The surface this antibody Fv covers is a stretch of β-strands and adjoining loops, where aliphatic and aromatic side chains lie among charged ones. It belongs to a bacterial transcriptional coactivator p15 (PC4) C-terminal domain-containing protein. All structures and binding outcomes described here are computed predictions, not measurements.

Target sequence: MSESIDDLTVEYEENGQVILKELGKIVLSKGAWTTILFRYQEWKPQTSSYGPDKYVIRRYKKVGGEYRQQSKFTISSADQARKIVDALQTWIGEAGQEK

Starting antibody: VH: EVQLVQSGAEVKKPGASVKVSCKASGYNFEDYIIHWVRQAPGQGLEWIGGILLINDSTYYRRKFQGRVTMTADTSTSTVYMELSSLRSEDTAVYYCARFPHHNGRIKDNNDYWGQGTLVTVSS VL: DVQVTQSPSSLSASVGDRVTITCRSSQSAYKKKGIYRLSWYLHKPGKAPQLLIYDASTRYSGVPDRFSGSGSGTDFTLTISSLQPEDFATYYCLQLEPMLDTFGQGTKVEIK

Co-folded model of the target and the binder:
Amino acid sequence: MSESIDDLTVEYEENGQVILKELGKIVLSKGAWTTILFRYQEWKPQTSSYGPDKYVIRRYKKVGGEYRQQSKFTISSADQARKIVDALQTWIGEAGQEK
Amino acid sequence: EVQLVQSGAEVKKPGASVKVSCKASGYNFEDYIIHWVRQAPGQGLEWIGGILLINDSTYYRRKFQGRVTMTADTSTSTVYMELSSLRSEDTAVYYCARFPHHNGRIKDNNDYWGQGTLVTVSS
Amino acid sequence: DVQVTQSPSSLSASVGDRVTITCRSSQSAYKKKGIYRLSWYLHKPGKAPQLLIYDASTRYSGVPDRFSGSGSGTDFTLTISSLQPEDFATYYCLQLEPMLDTFGQGTKVEIK
């Protein structure tokens, strides 16, 4: 269990093999809830190689001095990530034009 | 205390599907993998597959590929295993389990099993 | 896929006997850091499997000293030094490969 935000990770190792290799970690918000965006690659046993970049947004709540993951949303490809970014940038641009 | 509590016994006809649940409690559900294992009457233990809860990645024994689907519901800390196109040889007790593992920074040597779910496939 | 074969498939023994069960896999269980990810389970009808040995030779919490595991690479052994009445069960080895775990076919230990 993790007592600080710095300890939060998606990296996962099984039997000496890193199954989820964490490539990046960005804290999106802190407060009653901590939201972190992770970038990672997944081990593919069939090909003995890492797959393409994937992303997951994980939300944590601090309970009894420890961070506990409460929810997640997986972005399973760069194409899905790009669609989300494009959509959000469009809507943010619309709000800015109202000035 | 860690617990894995499974759904009750099921009776199904050949060709149907079954969905068995496994509710986890007492630990950080999404930091671990949940495995599924079965034992048919007169047979040994057979590993079916597992789901890595960090990102819901699934891994299946080749024999079950195409017939099994494992999913998770984070809000209820529950894993599901669905087996389709049931045959009489799928009659078995199905277990969910969390095996001892080493997770880079965390070494967890504990072994936890659900109580088992009997699935009976008969005409 | 990894193949895991246990020997013998069954045996009859008396209380007090020394029992040896072997497990051979088609792939080395050895991984980085010197850890052999091979486990031994005891299974009785109507109960969930019970872990006896993990990491090839480490006794699980609460498991009596009469149970021991040894071996390396592809060949592993479970030894029960002095069989007790509660030890009559089916025993399985489990090779923990990342995301492709494999049980042996089992060894039934019966009372003579």
């Amino acid at each position: 269990m993790s007592e600080s935000i710095d300890d939060l990770t998606v990296e996962y190792e099984e039997n000496g093999q890193v199954i989820l290799k964490e490539l990046g970690k960005i804290v999106l918000s802190k407060g009653a809830w901590t939201t972190i965006l992770f970038r990672y690659q997944e081990w593919k046993p069939q090909t003995s190689s890492y797959g393409p970049d994937k992303y997951v947004i994980r939300r944590y709540k601090k309970v009894g001095g420890e961070y506990r993951q409460q929810s997640k949303f997986t972005i399973s490809s760069a194409d899905q990530a790009r669609k989300i970014v494009d959509a959000l940038q469009t809507w943010i641009g619309e709000a800015g034009q109202e000035k | 205390e860690v617990q894995l509590v499974q759904s009750g016994a099921e009776v199904k006809k050949p060709g149907a599907s079954v969905k068995v649940s496994c509710k986890a409690s007492g630990y950080n559900f999404e930091d671990y993998i949940i495995h599924w294992v079965r034992q048919a009457p007169g047979q040994g233990l057979e590993w079916i597959g597992g789901i890595l809860l960090i990102n819901d990645s699934t891994y299946y024994r080749r024999k079950f590929q195409g017939r099994v689907t494992m999913t998770a519901d984070t809000s209820t800390s529950t894993v599901y295993m669905e087996l389709s196109s049931l045959r009489s040889e799928d009659t078995a007790v199905y277990y969910c389990a969390r095996f001892p593992h080493h997770n880079g920074r965390i070494k967890d040597n504990n072994d936890y099993w659900g109580q088992g779910t009997l699935v009976t496939v008969s005409s | 896929d990894v193949q895991v074969t246990q020997s013998p498939s069954s045996l009859s023994a008396s209380v007090g006997d020394r029992v040896t069960i072997t497990c051979r896999s088609s792939q080395s269980a050895y991984k980085k850091k010197g850890i052999y990810r091979l486990s031994w389970y005891l299974h009785k009808p109507g109960k969930a499997p019970q872990l006896l040995i993990y990491d090839a030779s480490t006794r699980y919490s609460g498991v009596p000293d009469r149970f021991s595991g040894s071996g390396s690479g592809t060949d592993f052994t479970l030894t029960i030094s002095s069989l007790q009445p509660e030890d009559f069960a089916t025993y399985y080895c489990l090779q923990l490969e990342p995301m492709l775990d494999t049980f042996g076919q089992g060894t039934k230990v019966e009372i003579k």

Numbering runs sequentially along each chain, without an antibody scheme. At the start, the heavy chain covers target V10, Y12 and L20 and makes polar contacts with Y40, E42, R58 and K72. The light chain meets target N15, Q17 and I19. Each design is compared with its parent, the best design up to that point.

## Design 1: heavy-chain N55K

Heavy-chain N55, in CDR-H2, lies against target L20 and Y40 and hydrogen-bonds to Y40 and E42. Computed binding for N55K is far weaker. No reliable pose emerges, so the cause is uncertain, but lysine may be too long for this site despite the acidic neighbour.

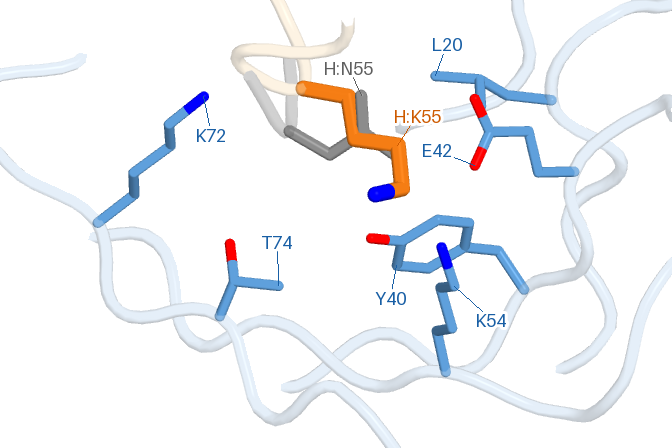
Heavy-chain N55K, with the old side chain in gray, the new in orange, and target residues including L20, Y40 and E42 in blue. Here and below, any dashes link polar atoms that lie close in one sampled model; only those that persist from model to model count as bonds in the text.

## Design 2: light-chain P98L

Light-chain P98, in CDR-L3, rests on target Q17. Where P98L is made, predicted affinity is roughly preserved. Leucine also rests on Q17, suggesting that one nonpolar side chain stands in for the other, although some heavy-chain contacts shift. Proline stays.

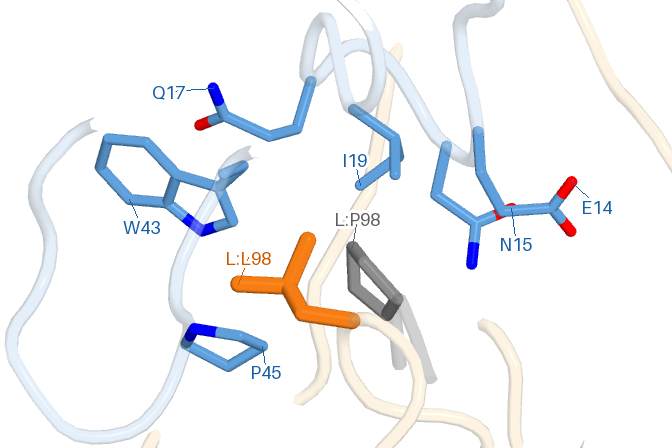
Light-chain P98L beside target Q17, I19 and W43.

## Design 3: heavy-chain L52I

Heavy-chain L52, in CDR-H2, contacts target Y12 and L20. With L52I, the antibody is predicted to bind more tightly. Isoleucine keeps both partners and adds target I19, so branching nearer the backbone probably fits this hydrophobic patch better. Elsewhere, heavy-chain H102 gains a main-chain hydrogen bond with target N15, while heavy-chain I54 leaves target L20 and heavy-chain N55 loses its bond to target E42. This design becomes the parent.

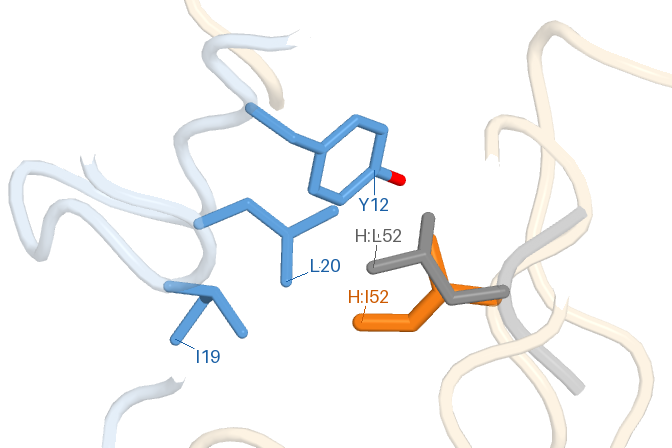
Heavy-chain L52I beside target Y12, I19 and L20.

## Design 4: heavy-chain H102I

Heavy-chain H102, in CDR-H3, pairs its backbone with that of target N15. The H102I variant is expected to bind about equally well. Isoleucine only grazes target E13, E14 and N15, which suggests that little depends on the histidine ring. The mutation is not kept.

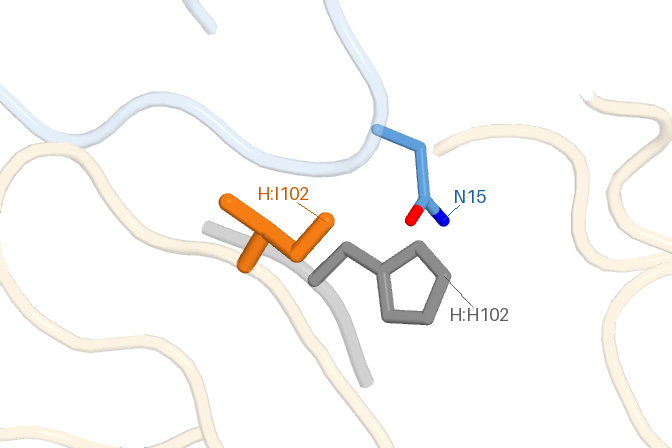
Heavy-chain H102I beside target N15.

## Design 5: light-chain P98R

In this parent, light-chain P98 touches target Q17 and I19. For P98R, the prediction is essentially unchanged binding. Arginine retains both contacts and hydrogen-bonds to Q17, while heavy-chain N55 loses its bond to target Y40. The new bond may only repay the cost of ordering a flexible side chain. The parent stands.

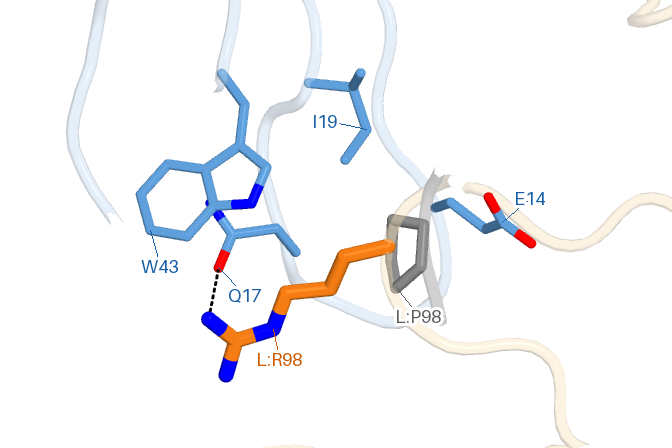
Light-chain P98R beside target E14, Q17 and I19.

## Design 6: light-chain R37Y

Light-chain R37, in CDR-L1, lies against target N15 and hydrogen-bonds to it. In the R37Y variant, modelled binding is stronger than in the parent. Tyrosine keeps the contact without the hydrogen bond, and the backbone of heavy-chain H102 gains a further bond to N15. A flat, rigid ring plausibly supports this target loop better than a mobile, charged chain. R37Y is carried forward.

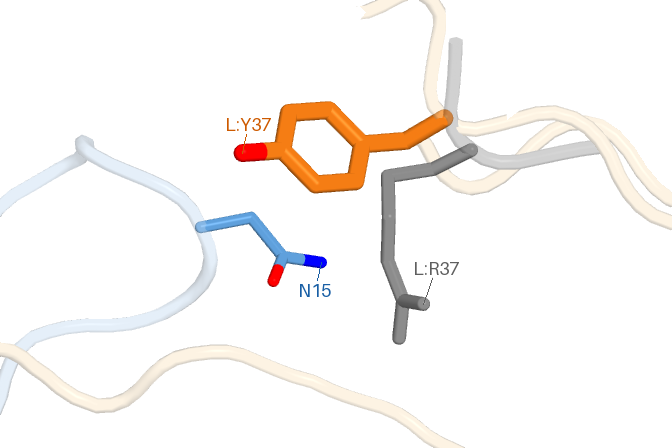
Light-chain R37Y beside target N15.

## Design 7: light-chain Y37F

Light-chain Y37F removes the hydroxyl from the ring that meets target N15. Computed binding is about the same. Phenylalanine makes the same contact, implying that the ring is the useful part. Tyrosine remains.

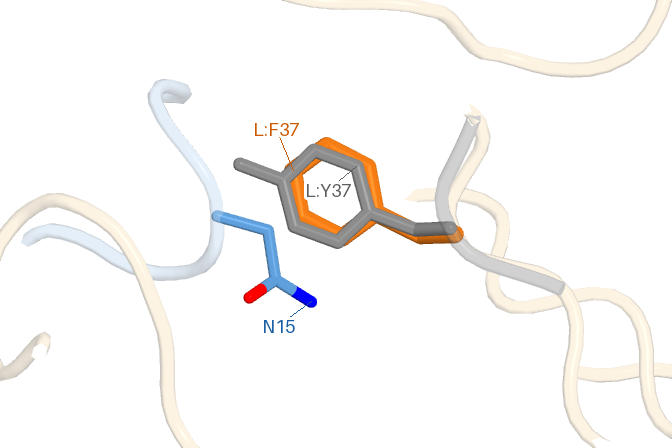
Light-chain Y37F beside target N15.

## Design 8: light-chain P98N

Light-chain P98 now sits against target Q17. Where P98N is made, predicted affinity slips. Asparagine touches target Q17 and I19, but light-chain Y30 loses its hydrogen bond to the target N15 backbone. Proline, leucine and arginine all offer more aliphatic surface, which may explain why they fare better. Proline is retained.

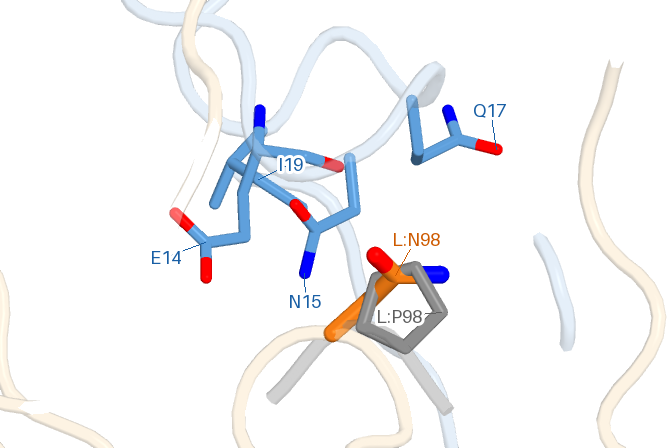
Light-chain P98N beside target N15, Q17 and I19.

## Design 9: heavy-chain S57W

Heavy-chain S57, in CDR-H2, hydrogen-bonds to target E42. With S57W, the antibody is predicted to bind far more loosely. The complex cannot be modelled with confidence. Tryptophan removes a hydroxyl suited to a carboxylate and probably crowds the site, and serine stays.

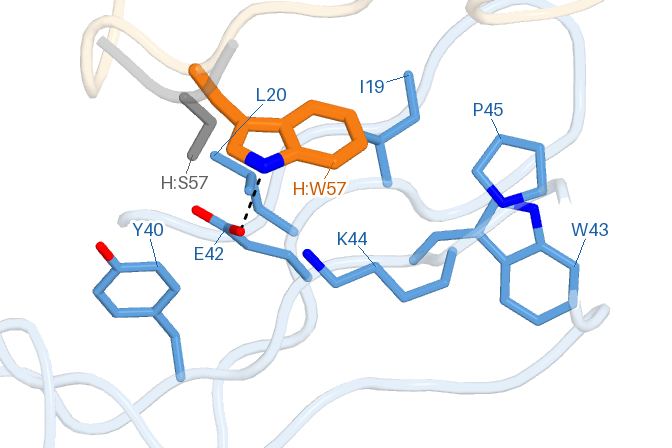
Heavy-chain S57W beside target Y40, E42, W43 and P45.

## Design 10: light-chain Y37Q

Light-chain Y37Q replaces the ring against target N15 with a flexible amide. This variant is expected to bind much worse. Glutamine still touches N15, so the contacts alone do not explain the drop. Together with arginine, tyrosine and phenylalanine, it points to a preference for an aromatic ring, which the parent keeps.

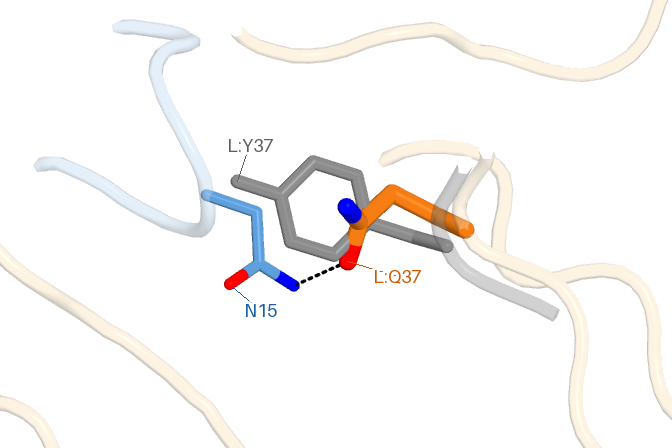
Light-chain Y37Q beside target N15.

## Design 11: heavy-chain R105Y

Heavy-chain R105, in CDR-H3, bonds to the target D7 backbone in the starting design but has no persistent partner in this parent. For R105Y, the prediction is weakened binding. Tyrosine finds no lasting partner either, leaving the loss unexplained by contacts. Arginine, which is retained, may contribute through charge or loop shape.

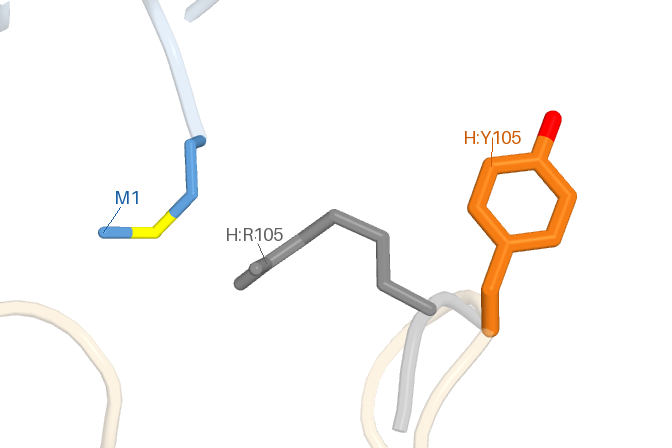
Heavy-chain R105Y with target M1.

## Design 12: heavy-chain N55S, light-chain L100G

Heavy-chain N55 hydrogen-bonds to target Y40, and light-chain L100, in CDR-L3, leans on target P45. With N55S and L100G together, modelled binding is far weaker than in the parent. Serine lies against Y40 and makes a backbone hydrogen bond to target T74, while glycine loses P45. The salt bridge from heavy-chain E30 to target K72 also disappears. Lost nonpolar contact and a looser CDR-L3 are plausible causes, though neither mutation is tested alone. The pair is dropped.

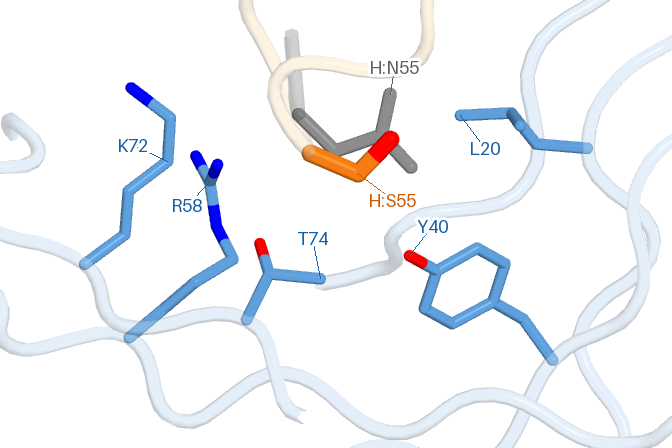
Heavy-chain N55S beside target L20, Y40 and T74.

## Design 13: heavy-chain I33V and I52P

Heavy-chain I33, in CDR-H1, contacts target Y12 and E14, and heavy-chain I52 covers target Y12, I19 and L20. Computed binding for I33V with I52P is far weaker. No dependable pose results. Both mutations shrink side chains that meet Y12, and proline may also distort CDR-H2, but their effects cannot be separated. Both isoleucines stay.

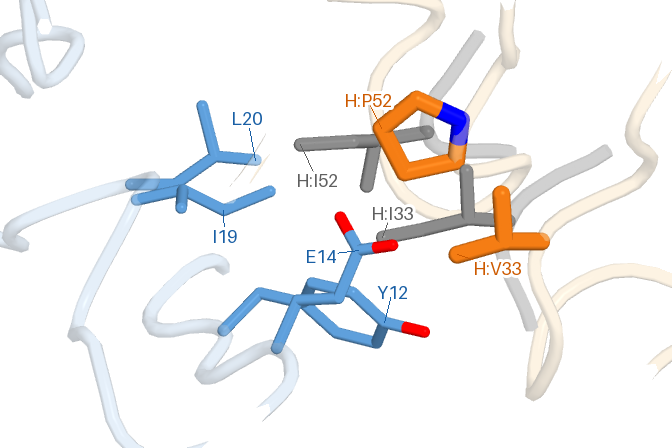
Heavy-chain I33V and I52P beside target Y12, E14, I19 and L20.

## Design 14: heavy-chain N55S, light-chain D101Y

Heavy-chain N55 bonds to target Y40, whereas light-chain D101, in CDR-L3, has no stable target contact. Where N55S and D101Y are made, predicted affinity climbs. Serine rests on Y40, and tyrosine both lies against target E14 and hydrogen-bonds to it. Heavy-chain D56 and T74 also gain contacts with target K72.

Tyrosine probably suits E14 because it replaces a like charge with a longer, neutral hydrogen-bond donor. Design 12 shares N55S, so the accompanying light-chain mutation evidently matters, but serine's own contribution remains unknown. Both mutations enter the parent.

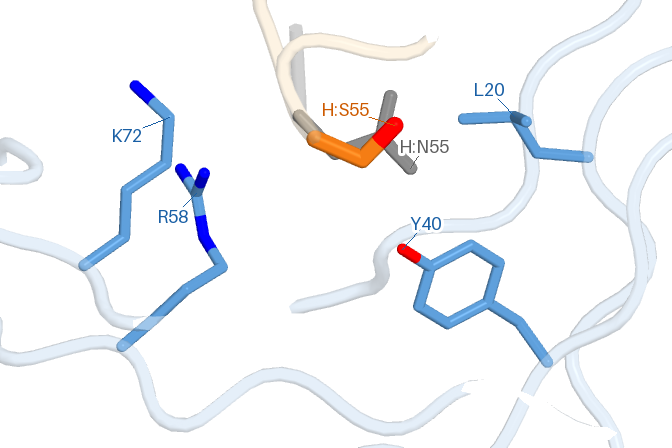
Heavy-chain N55S beside target Y40, R58 and K72.

## Design 15: heavy-chain I52L, light-chain L100S

Heavy-chain I52 spans target Y12, I19 and L20, and light-chain L100 now touches target P45 and Q46. The variant with I52L and L100S is expected to bind worse. Leucine gives up I19, and serine only brushes P45. The first loss agrees with design 3, but either mutation could contribute, and neither is kept.

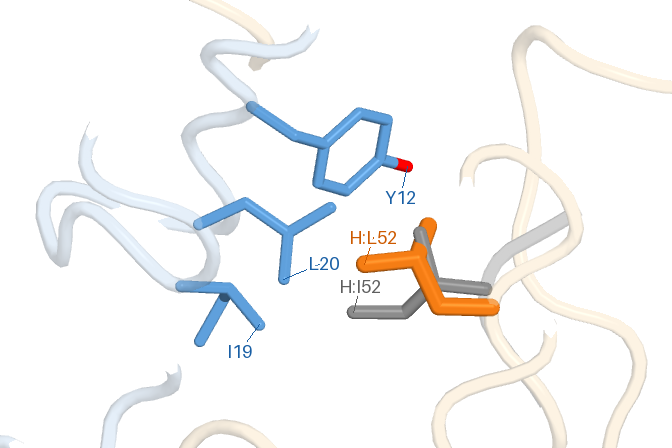
Heavy-chain I52L beside target Y12, I19 and L20.

## Design 16: heavy-chain I54S, light-chain L100Y

Heavy-chain I54, in CDR-H2, touches target V10 and bonds through its backbone to target R58, while light-chain L100 meets target P45 and Q46. With I54S and L100Y, the antibody is predicted to bind far more loosely. Serine makes only glancing contacts, and neighbouring CDR-H2 contacts rearrange. Tyrosine keeps P45 and hydrogen-bonds to Q46. Loss of the isoleucine therefore seems the likelier cause, although it is not isolated. The parent is unchanged.

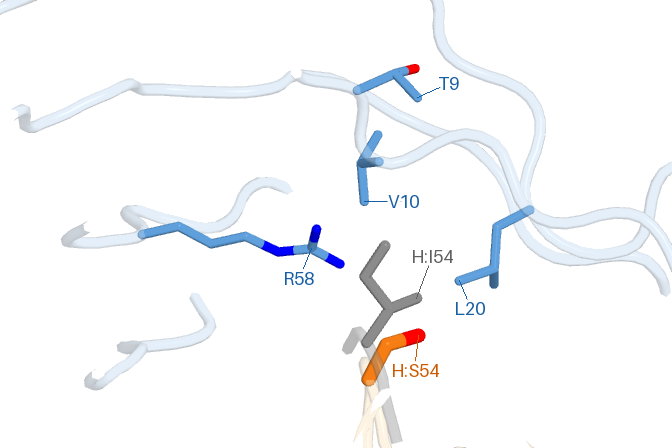
Heavy-chain I54S beside target V10, L20 and R58.

## What the target wants

The best design overall is design 14, which carries heavy-chain L52I and N55S with light-chain R37Y and D101Y. It is predicted to bind far better than the start, through a confidently modelled interface.

Final antibody: VH: EVQLVQSGAEVKKPGASVKVSCKASGYNFEDYIIHWVRQAPGQGLEWIGGIILISDSTYYRRKFQGRVTMTADTSTSTVYMELSSLRSEDTAVYYCARFPHHNGRIKDNNDYWGQGTLVTVSS VL: DVQVTQSPSSLSASVGDRVTITCRSSQSAYKKKGIYYLSWYLHKPGKAPQLLIYDASTRYSGVPDRFSGSGSGTDFTLTISSLQPEDFATYYCLQLEPMLYTFGQGTKVEIK

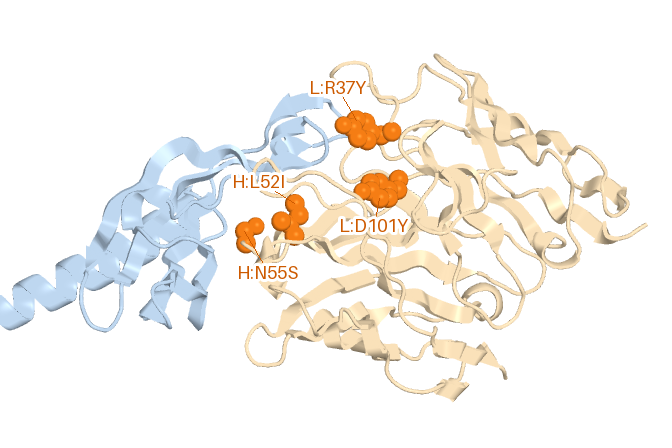
The final complex, with the target in pale blue, the antibody in pale orange and side chains that differ from the start as orange spheres.

The predictions favor branched hydrophobic side chains over target V10, Y12, I19 and L20. The clearest case is isoleucine at heavy-chain 52, with support from paired mutations for isoleucine at heavy-chain 33 and 54. Beside target Y40 and E42, they favor small polar residues at heavy-chain 55 and 57, and disfavor lysine at the former and tryptophan at the latter. Heavy-chain D56 supplies a salt bridge to target K72, and heavy-chain 105 does better with arginine than tyrosine.

On the light chain, they favor an aromatic ring at 37 against target N15 and, with less certain individual credit, tyrosine at 101 against target E14 and leucine at 100 against target P45. Light-chain 98 accepts proline, leucine or arginine. They argue against glutamine at light-chain 37, asparagine at light-chain 98, and trimming the nonpolar side chains that cover the target. On this surface, an added hydrogen bond does not ensure better predicted binding, and a well-fitting shape can outweigh the loss of one.